Reshaping a minibinder against an ASCH domain-containing protein

The target was an ASCH domain-containing protein: MIPQIPLKYRDAERWSFGDTESSADELAKRVIAGTKTATCSNLDDDPEPEPGEIFVVVDGRNNPVCAVQLTEVKQVPFDQVTEQHAWEEGEGDRTLAYWRAEHQRFFEEYEMFEPTMPLLLMKFRMIEKF

The starting binder was a 64-residue miniprotein: MRLRPKRVLSREVVAIIRALMRREGVPASDLRRDGFFSREHYERLSPRVQRVVERFFVPEEEDR

Predicted starting complex, target first:
Amino acid sequence: MIPQIPLKYRDAERWSFGDTESSADELAKRVIAGTKTATCSNLDDDPEPEPGEIFVVVDGRNNPVCAVQLTEVKQVPFDQVTEQHAWEEGEGDRTLAYWRAEHQRFFEEYEMFEPTMPLLLMKFRMIEKF
Amino acid sequence: MRLRPKRVLSREVVAIIRALMRREGVPASDLRRDGFFSREHYERLSPRVQRVVERFFVPEEEDR
């Protein structure tokens, strides 16, 4: 049996992406592929993570797949998110149009969408594949 | 009894749930790193927010 998490990452916070088992599986694969190097949340993610922090990415069944290191954290209003961020977030076809449609739908599901709502944008890089 | 996450949750899901709790005046501090929160805080939430929580959390079984 291969160890699930190397010892040096044992205490790192686990990080999943998406809101379903299948989306967590897909997005973890995109991190491994180098397609996904960013994510976002609304501002109630307290405390905010800091650049340099290491996270263990898990898939939809909590299997650890890689370690990533946070490289940038910034607050940006939804309507000011750029094509570059959408590309780095790596979801769907990686276009800004897709990113806006998908994230608007997500926030509307929870009755919190506003075009100017502040988001926390987080960039990361993969540092070890498991 | 407290509630535990069904699986590791994304930061975006946790942030959404925390915002919903704060809107209803329920302390969100339980939902920091491990995704647990107390039955008492859960019971103060509206039925709509409870249904959101139930998509991601289940009651933790008591030891016997």

All structures and binding effects described here were computed, not measured.

The first mutant was Leu9Asp/Arg18Gln/Ala19Gly/Leu20Phe. In the binder's first helix, Arg18 had formed a salt bridge with target Asp46, and Ala19 had rested on target Asp44 and Met112. Leu9 and Leu20 had only grazed target Ser16 and Tyr110, respectively. Predicted binding diminished sharply, and the starting design remained the incumbent, the best so far. The mutant could not be placed reliably on the target. Removing a positive charge beside acidic residues and putting glycine in a helix were both plausible causes.

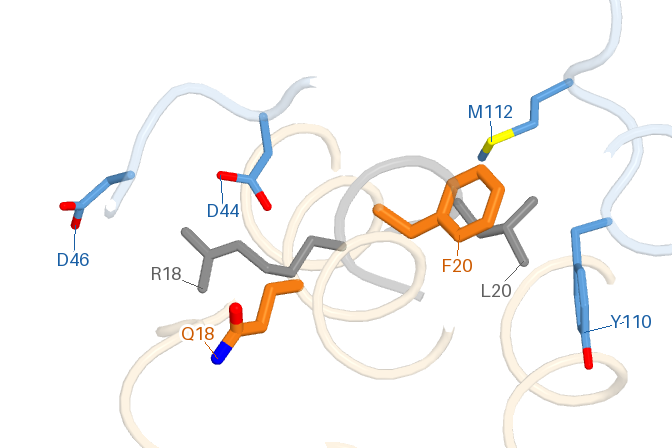
Arg18Gln and Leu20Phe near target Asp44, Asp46, Tyr110 and Met112, with old side chains gray, new ones orange and target residues blue. Each close-up shows one of several predicted models, with close polar atoms joined by dashes; only those that persist from model to model count as bonds in the text.

Next came Val13Ile/Ile16Val/Arg33Gly. Val13 had touched target Asp19, Ile16 had lain against target Phe106, Phe107, Tyr110 and Met112, and loop residue Arg33 had paired with target Glu13. The combination was predicted to boost binding and became the incumbent. Ile13 reached Phe106 and Tyr110, while Val16 gave up Phe107 but kept its other packing and a backbone hydrogen bond to target Asn42. Shifting bulk along the helix may have suited this aromatic patch enough to offset the lost salt bridge.

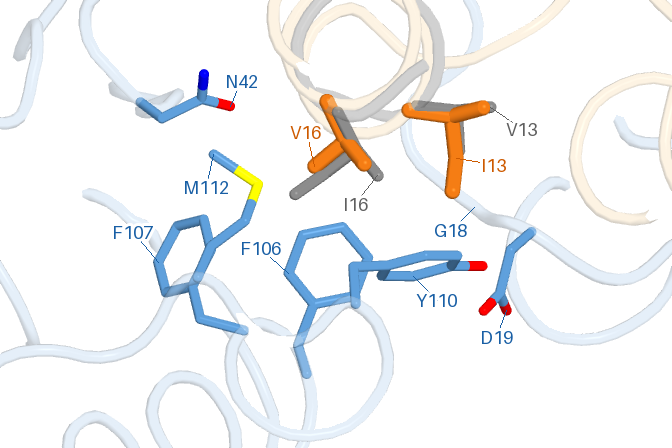
Ile16Val and Val13Ile beside target Asp19, Asn42, Phe106, Phe107, Tyr110 and Met112.

In Val8Gln/Arg23Trp/Arg48Asn, the loop residue Val8 had nestled among target Arg14, Trp15, Ser16, Val58 and Asn62. Arg23 had been peripheral, and Arg48, in the third helix, had bridged to target Glu111. This mutant was predicted to diminish binding. Gln8 lost Arg14 and Trp15 and no longer packed on Asn62, while neither Trp23 nor Asn48 held a contact. A compact nonpolar residue probably fitted position 8 better, though the missing salt bridge could also have mattered.

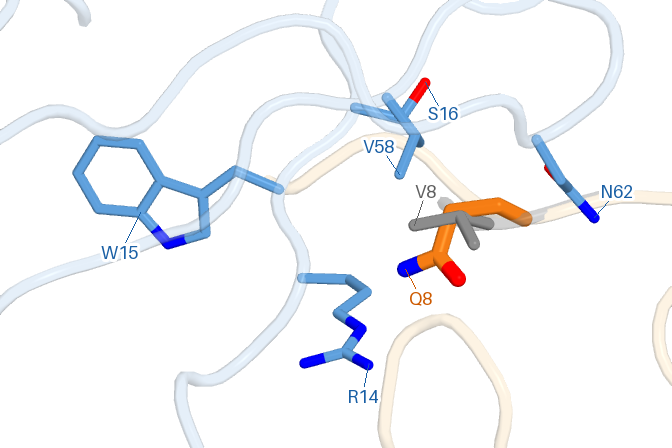
Val8Gln among target Arg14, Trp15, Ser16, Val58 and Asn62.

Ala19Thr/Asp34Glu/Glu60Asp changed an alanine that now only brushed target Asn42 and Met112, a loop aspartate that touched target Arg14 but sat near the like-charged Glu13, and a glutamate with no stable contact. Predicted binding rose, and all three substitutions were kept. Thr19 hydrogen-bonded to Asn42 and packed against Met112, a good match for a side chain bearing both a hydroxyl and a methyl. The longer Glu34 formed a salt bridge with Arg14. Either could have helped.

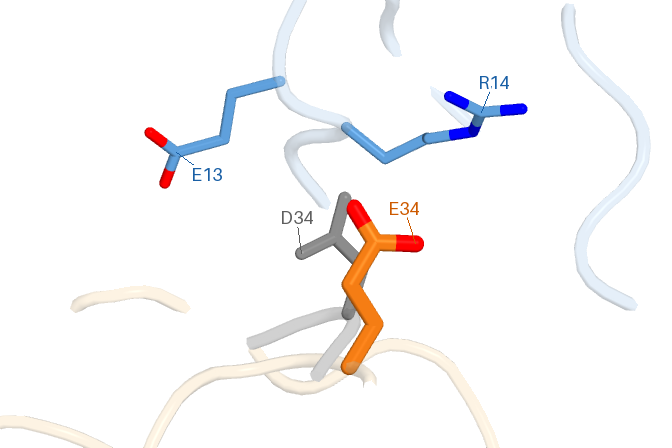
Asp34Glu next to target Glu13 and Arg14.

The next mutant was Ser10Gln/Arg11Val/Arg18Tyr/Arg48Lys. Ser10 had hydrogen-bonded to the backbone of target Gly18, Arg11 had lain on target Pro49 and Met122, and Arg18 and Arg48 had paired with target Asp46 and Glu111. Binding was predicted to diminish. Gln10 lost the hydrogen bond, Val11 shifted to target Trp15 and Phe17, and Tyr18 touched Asp46 without a compensating charge. Lys48 kept its salt bridge. The polar contacts lost at positions 10 and 18 were likely contributors.

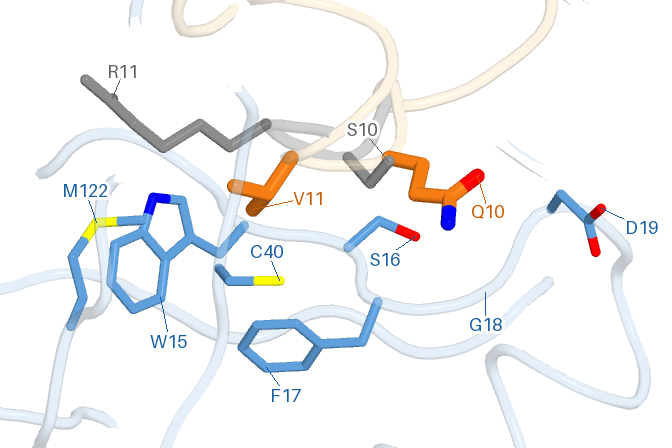
Arg11Val and Ser10Gln near target Trp15, Ser16, Phe17, Gly18, Asp19 and Met122.

Ser29Asp/Asp30Gly/Phe37Leu/Glu62Ser altered four loop residues, none of which had a lasting contact with the target. It was predicted to boost binding and replaced the incumbent. The backbone of Gly30 hydrogen-bonded to target Asp46, perhaps because glycine let the loop turn closer. Asp29 landed near that same acidic residue, normally unfavorable, and Leu37 and Ser62 stayed out of contact, so the interface explained the gain only partly.

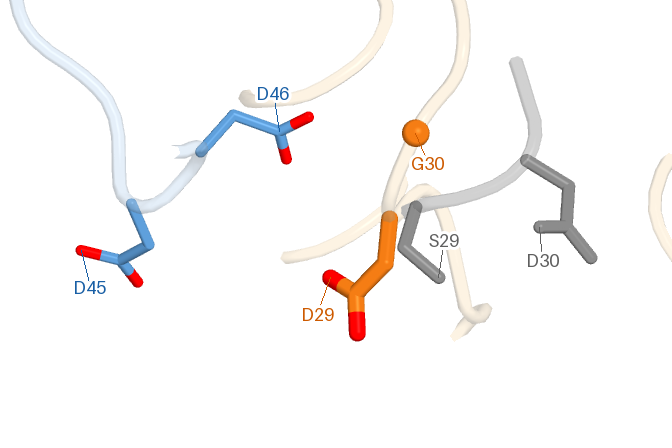
Ser29Asp and Asp30Gly beside target Asp45 and Asp46.

In Glu12Gln/Met21Val/Pro59Leu, only Glu12 had engaged the target, hydrogen-bonding to His103 and packing on Phe106, close to the acidic Glu89. The prediction was diminished binding. Gln12 traded His103 for the backbone of target Cys40, and binder Gly30 lost its bond to Asp46. Relieving the charge repulsion was apparently not enough, and the two substitutions outside the interface may have disturbed the binder's own shape.

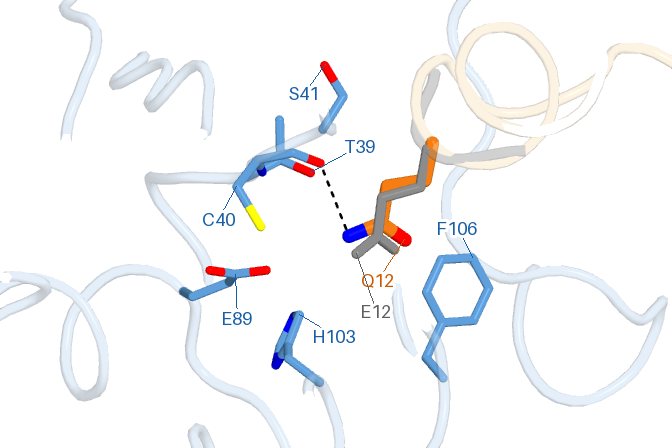
Glu12Gln with target Cys40, Ser41, Glu89, His103 and Phe106.

Arg11Glu/Glu12Leu/Arg22Glu/Glu34Asp revisited Glu12 and also changed Arg11, on target Pro49 and Met122, Arg22, paired with target Asp46, and Glu34, against target Arg14. Predicted binding was essentially unchanged, and the incumbent stayed. Leu12 packed against target His103, Phe106 and Phe107, while Glu11 and Glu22 sat near the like-charged Glu13 and Asp45 of the target. Asp34 hardly reached Arg14. Better nonpolar packing may have balanced poorer electrostatics.

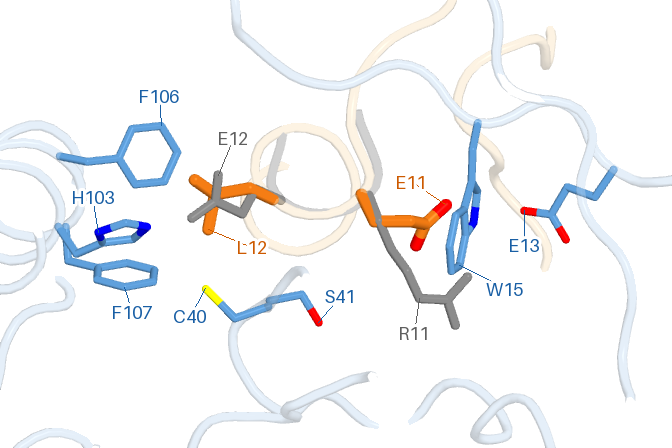
Glu12Leu and Arg11Glu near target Glu13, Trp15, His103, Phe106 and Phe107.

Ser38Pro/Tyr42Phe/Glu43Leu changed residues in and just before the binder's second helix, all without steady target contacts. It was predicted to leave binding about the same and was not adopted. The new residues made no contacts either, consistent with this stretch lying outside the interface.

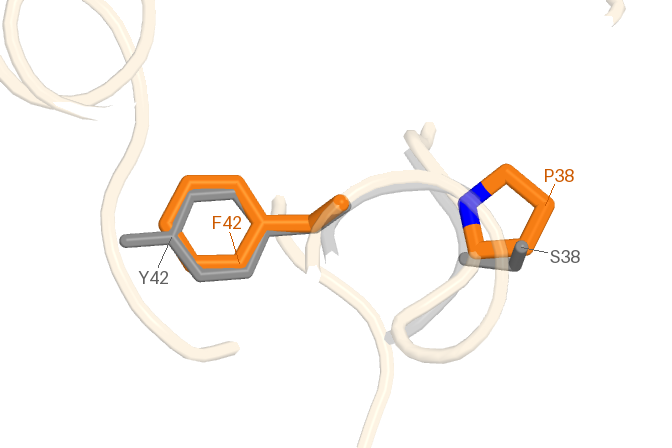
Ser38Pro and Tyr42Phe, with no target residue near enough to be drawn.

Then came Arg18Lys/Arg22Met/Glu34Tyr. Arg18 had bridged to target Asp44 and Asp46, Arg22 had touched Asp45 and paired with Asp46, and Glu34 had leaned on target Arg14. Together these were predicted to diminish binding. Lys18 preserved the salt bridges, Met22 kept only the packing, and Tyr34 lay against target Glu13 and Arg14. Losing charge at 22 was an incomplete explanation, since a mutant with glutamate there had held level.

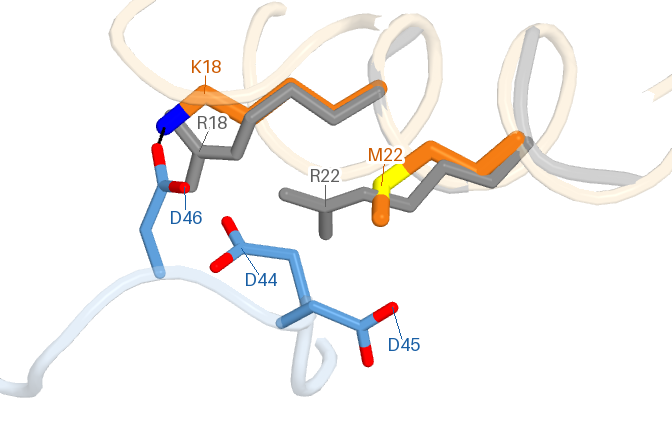
Arg18Lys and Arg22Met facing target Asp44, Asp45 and Asp46.

Thr19Ser/Met21Val/Gly33Ser replaced the threonine that engaged target Asn42 and Met112, along with two residues lacking stable contacts. Modelled binding diminished. Ser19 still bonded to Asn42 but, without the methyl, lost Met112. Ser33 gained a hydrogen bond to the backbone of target Arg14, while binder Gly30 and Arg32 lost their links to target Asp46 and Glu13. Both thinner packing and a rearranged loop could have contributed.

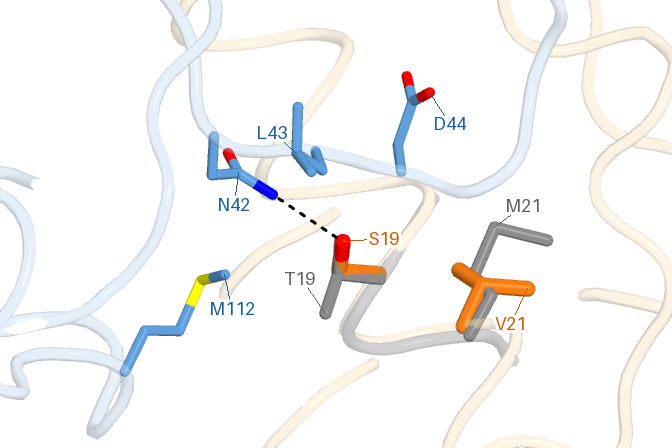
Thr19Ser and Met21Val near target Asn42, Leu43, Asp44 and Met112.

In Arg18Leu/Leu20Tyr/Arg48Glu, the arginines had paired with target Asp44, Asp46 and Glu111, and Leu20 had skimmed target Tyr110. This too was predicted to diminish binding. Tyr20 packed on Tyr110 and hydrogen-bonded to its backbone, but Leu18 merely touched Asp44, and Glu48 made no lasting contact. On so acidic a surface, the lost salt bridges probably outweighed the tyrosine's gains.

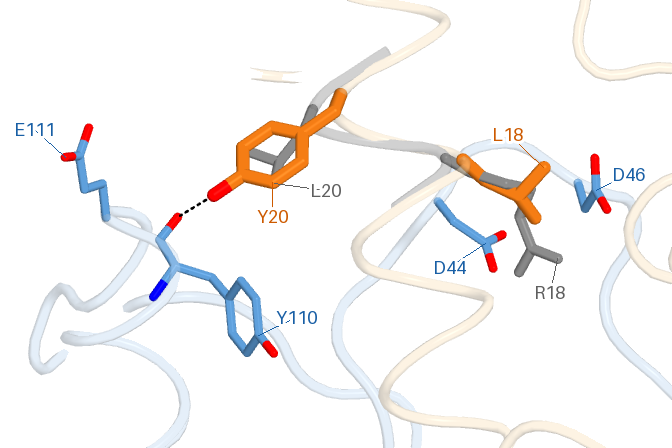
Arg18Leu and Leu20Tyr with target Asp44, Asp46, Tyr110 and Glu111.

Ala15Thr/Thr19Ser/Leu20Asn/Glu34Leu began from an alanine lightly touching target Ser41, Asn42 and Asp44. Thr19 had engaged target Asn42 and Met112, Leu20 had grazed Tyr110, and Glu34 had met Arg14. The mutant was predicted to diminish binding. Thr15 and Asn20 added hydrogen bonds to Asn42 and the Tyr110 backbone, but Ser19 again lost Met112 and Leu34 left Arg14. New hydrogen bonds must displace water, which may be why they did not compensate.

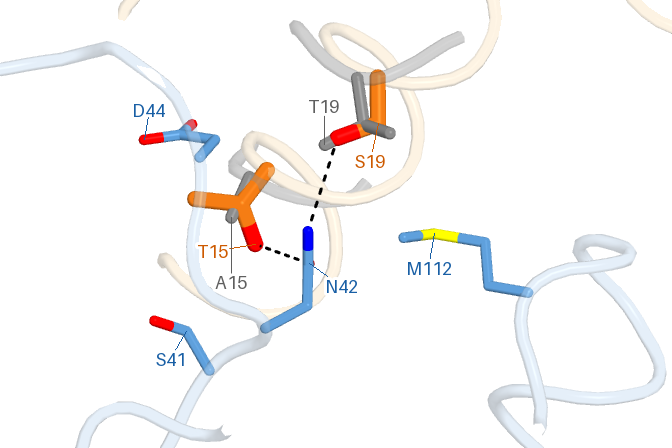
Thr19Ser and Ala15Thr beside target Ser41, Asn42, Asp44 and Met112.

Ala15Glu/Leu20Met/Arg22Leu changed the same lightly engaged alanine and leucine, plus the arginine on target Asp45 and Asp46. Predicted binding fell. Glu15 packed on target Ser41 but brought negative charge close to Asp44 and Asp46, Met20 remained marginal, and Leu22 lost contact. Repulsion from the target's acidic loop was a likely factor.

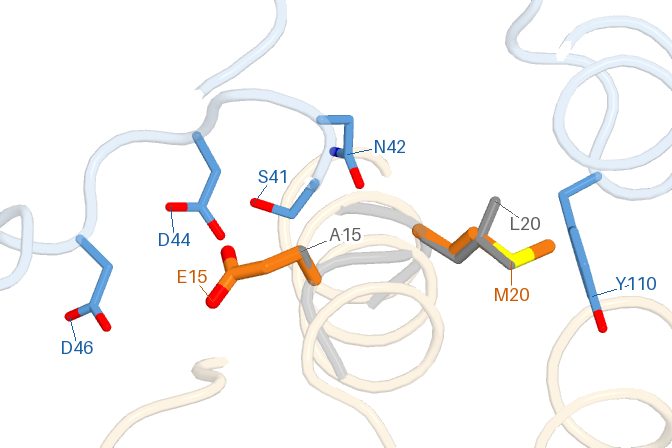
Ala15Glu and Leu20Met near target Ser41, Asp44, Asp46 and Tyr110.

Arg11His/Ala15Leu/Leu20Ile/Gly30Thr followed. Arg11 had rested on target Pro49 and Met122, Ala15 and Leu20 had made only glancing contacts, and Gly30 had bonded to target Asp46. The substitutions were predicted to diminish binding. His11 moved to target Trp15 and Ser16, Leu15 pressed on Ser41 and Asp44, Ile20 stayed marginal, and Thr30 lost the hydrogen bond. Branched threonine may have been unable to adopt glycine's backbone shape.

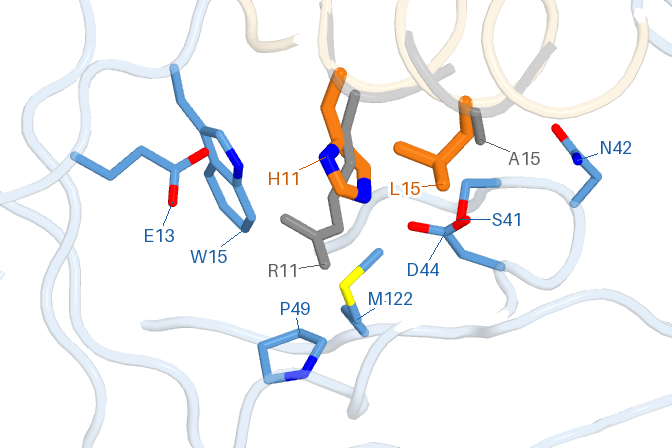
Arg11His and Ala15Leu among target Trp15, Ser41, Asp44, Pro49 and Met122.

In Arg18Lys/Gly30Arg/Arg48Lys, the arginines had bridged to target Asp44, Asp46 and Glu111, and the glycine backbone had bonded to Asp46. Diminished binding was predicted. Both lysines maintained the salt bridges, whereas Arg30 scarcely reached Asp46 despite its complementary charge. This suggested that backbone geometry mattered more than charge at position 30, although lysine may also have been an imperfect stand-in for arginine.

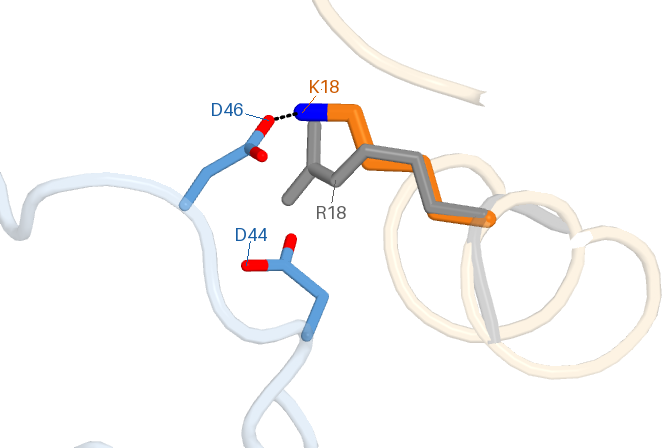
Arg18Lys opposite target Asp44 and Asp46.

Leu9Pro/Ala15Asn/Arg22His changed a leucine grazing target Ser16, the alanine near target Ser41 and Asn42, and the arginine paired with target Asp46. It was predicted to diminish binding. Pro9 stayed marginal, Asn15 hydrogen-bonded to the Asn42 backbone, and His22 bonded to target Asp44, but Arg22's salt bridge and Gly30's hydrogen bond were gone. As in other mutants, a larger residue at 15 may have nudged the binder out of position.

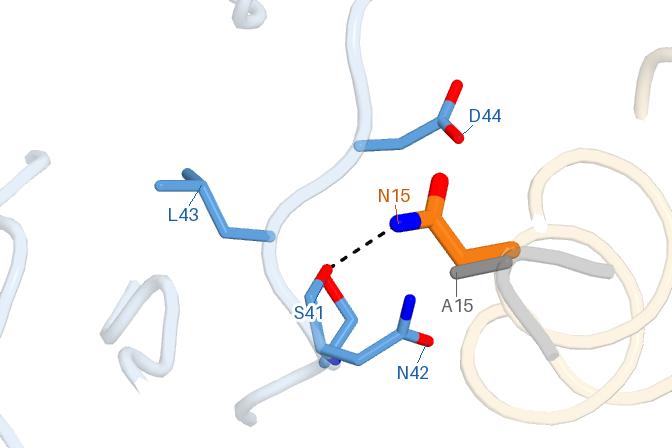
Ala15Asn beside target Ser41, Asn42, Leu43 and Asp44.

The best design overall combined Val13Ile/Ile16Val/Arg33Gly, Ala19Thr/Asp34Glu/Glu60Asp and Ser29Asp/Asp30Gly/Phe37Leu/Glu62Ser. It had a confidently modelled interface and was predicted to bind far better than the starting design.

Its sequence was: MRLRPKRVLSREIVAVIRTLMRREGVPADGLRGEGFLSREHYERLSPRVQRVVERFFVPDESDR

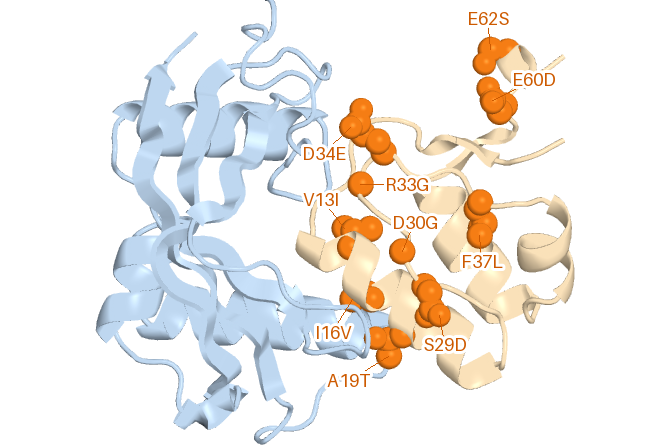
The final complex, with the target pale blue, the binder pale orange and side chains that differ from the start as orange spheres.

Because substitutions always came in groups, the lessons for single positions are inferences. The predictions favored a first helix that laid medium-sized nonpolar residues, Ile13 and Val16, on the target patch formed by Phe106, Tyr110 and Met112, with Thr19 bridging target Asn42 and Met112. Ahead of that helix, Arg7 hydrogen-bonded along the target loop from Ser16 to Thr20, and compact Val8 sat against target Arg14, Val58 and Asn62. Position 12, facing target His103 and Phe106, appeared to accept glutamate or leucine.

Around that core, the predictions favored arginines facing the target's acids: Arg18 at Asp44 and Asp46, Arg32 at Glu13 and Asp46, Arg48 at Glu111, Arg55 at Glu109 and, less certainly, Arg22 at Asp46. They also favored glycine at 30, whose backbone reached Asp46, and an acidic residue at 34 beside target Arg14. What they disfavored were mutants that enlarged Ala15, replaced Leu20 or Gly30, trimmed Thr19 to serine or gave up Arg18 or Arg48, even when new hydrogen bonds appeared in exchange.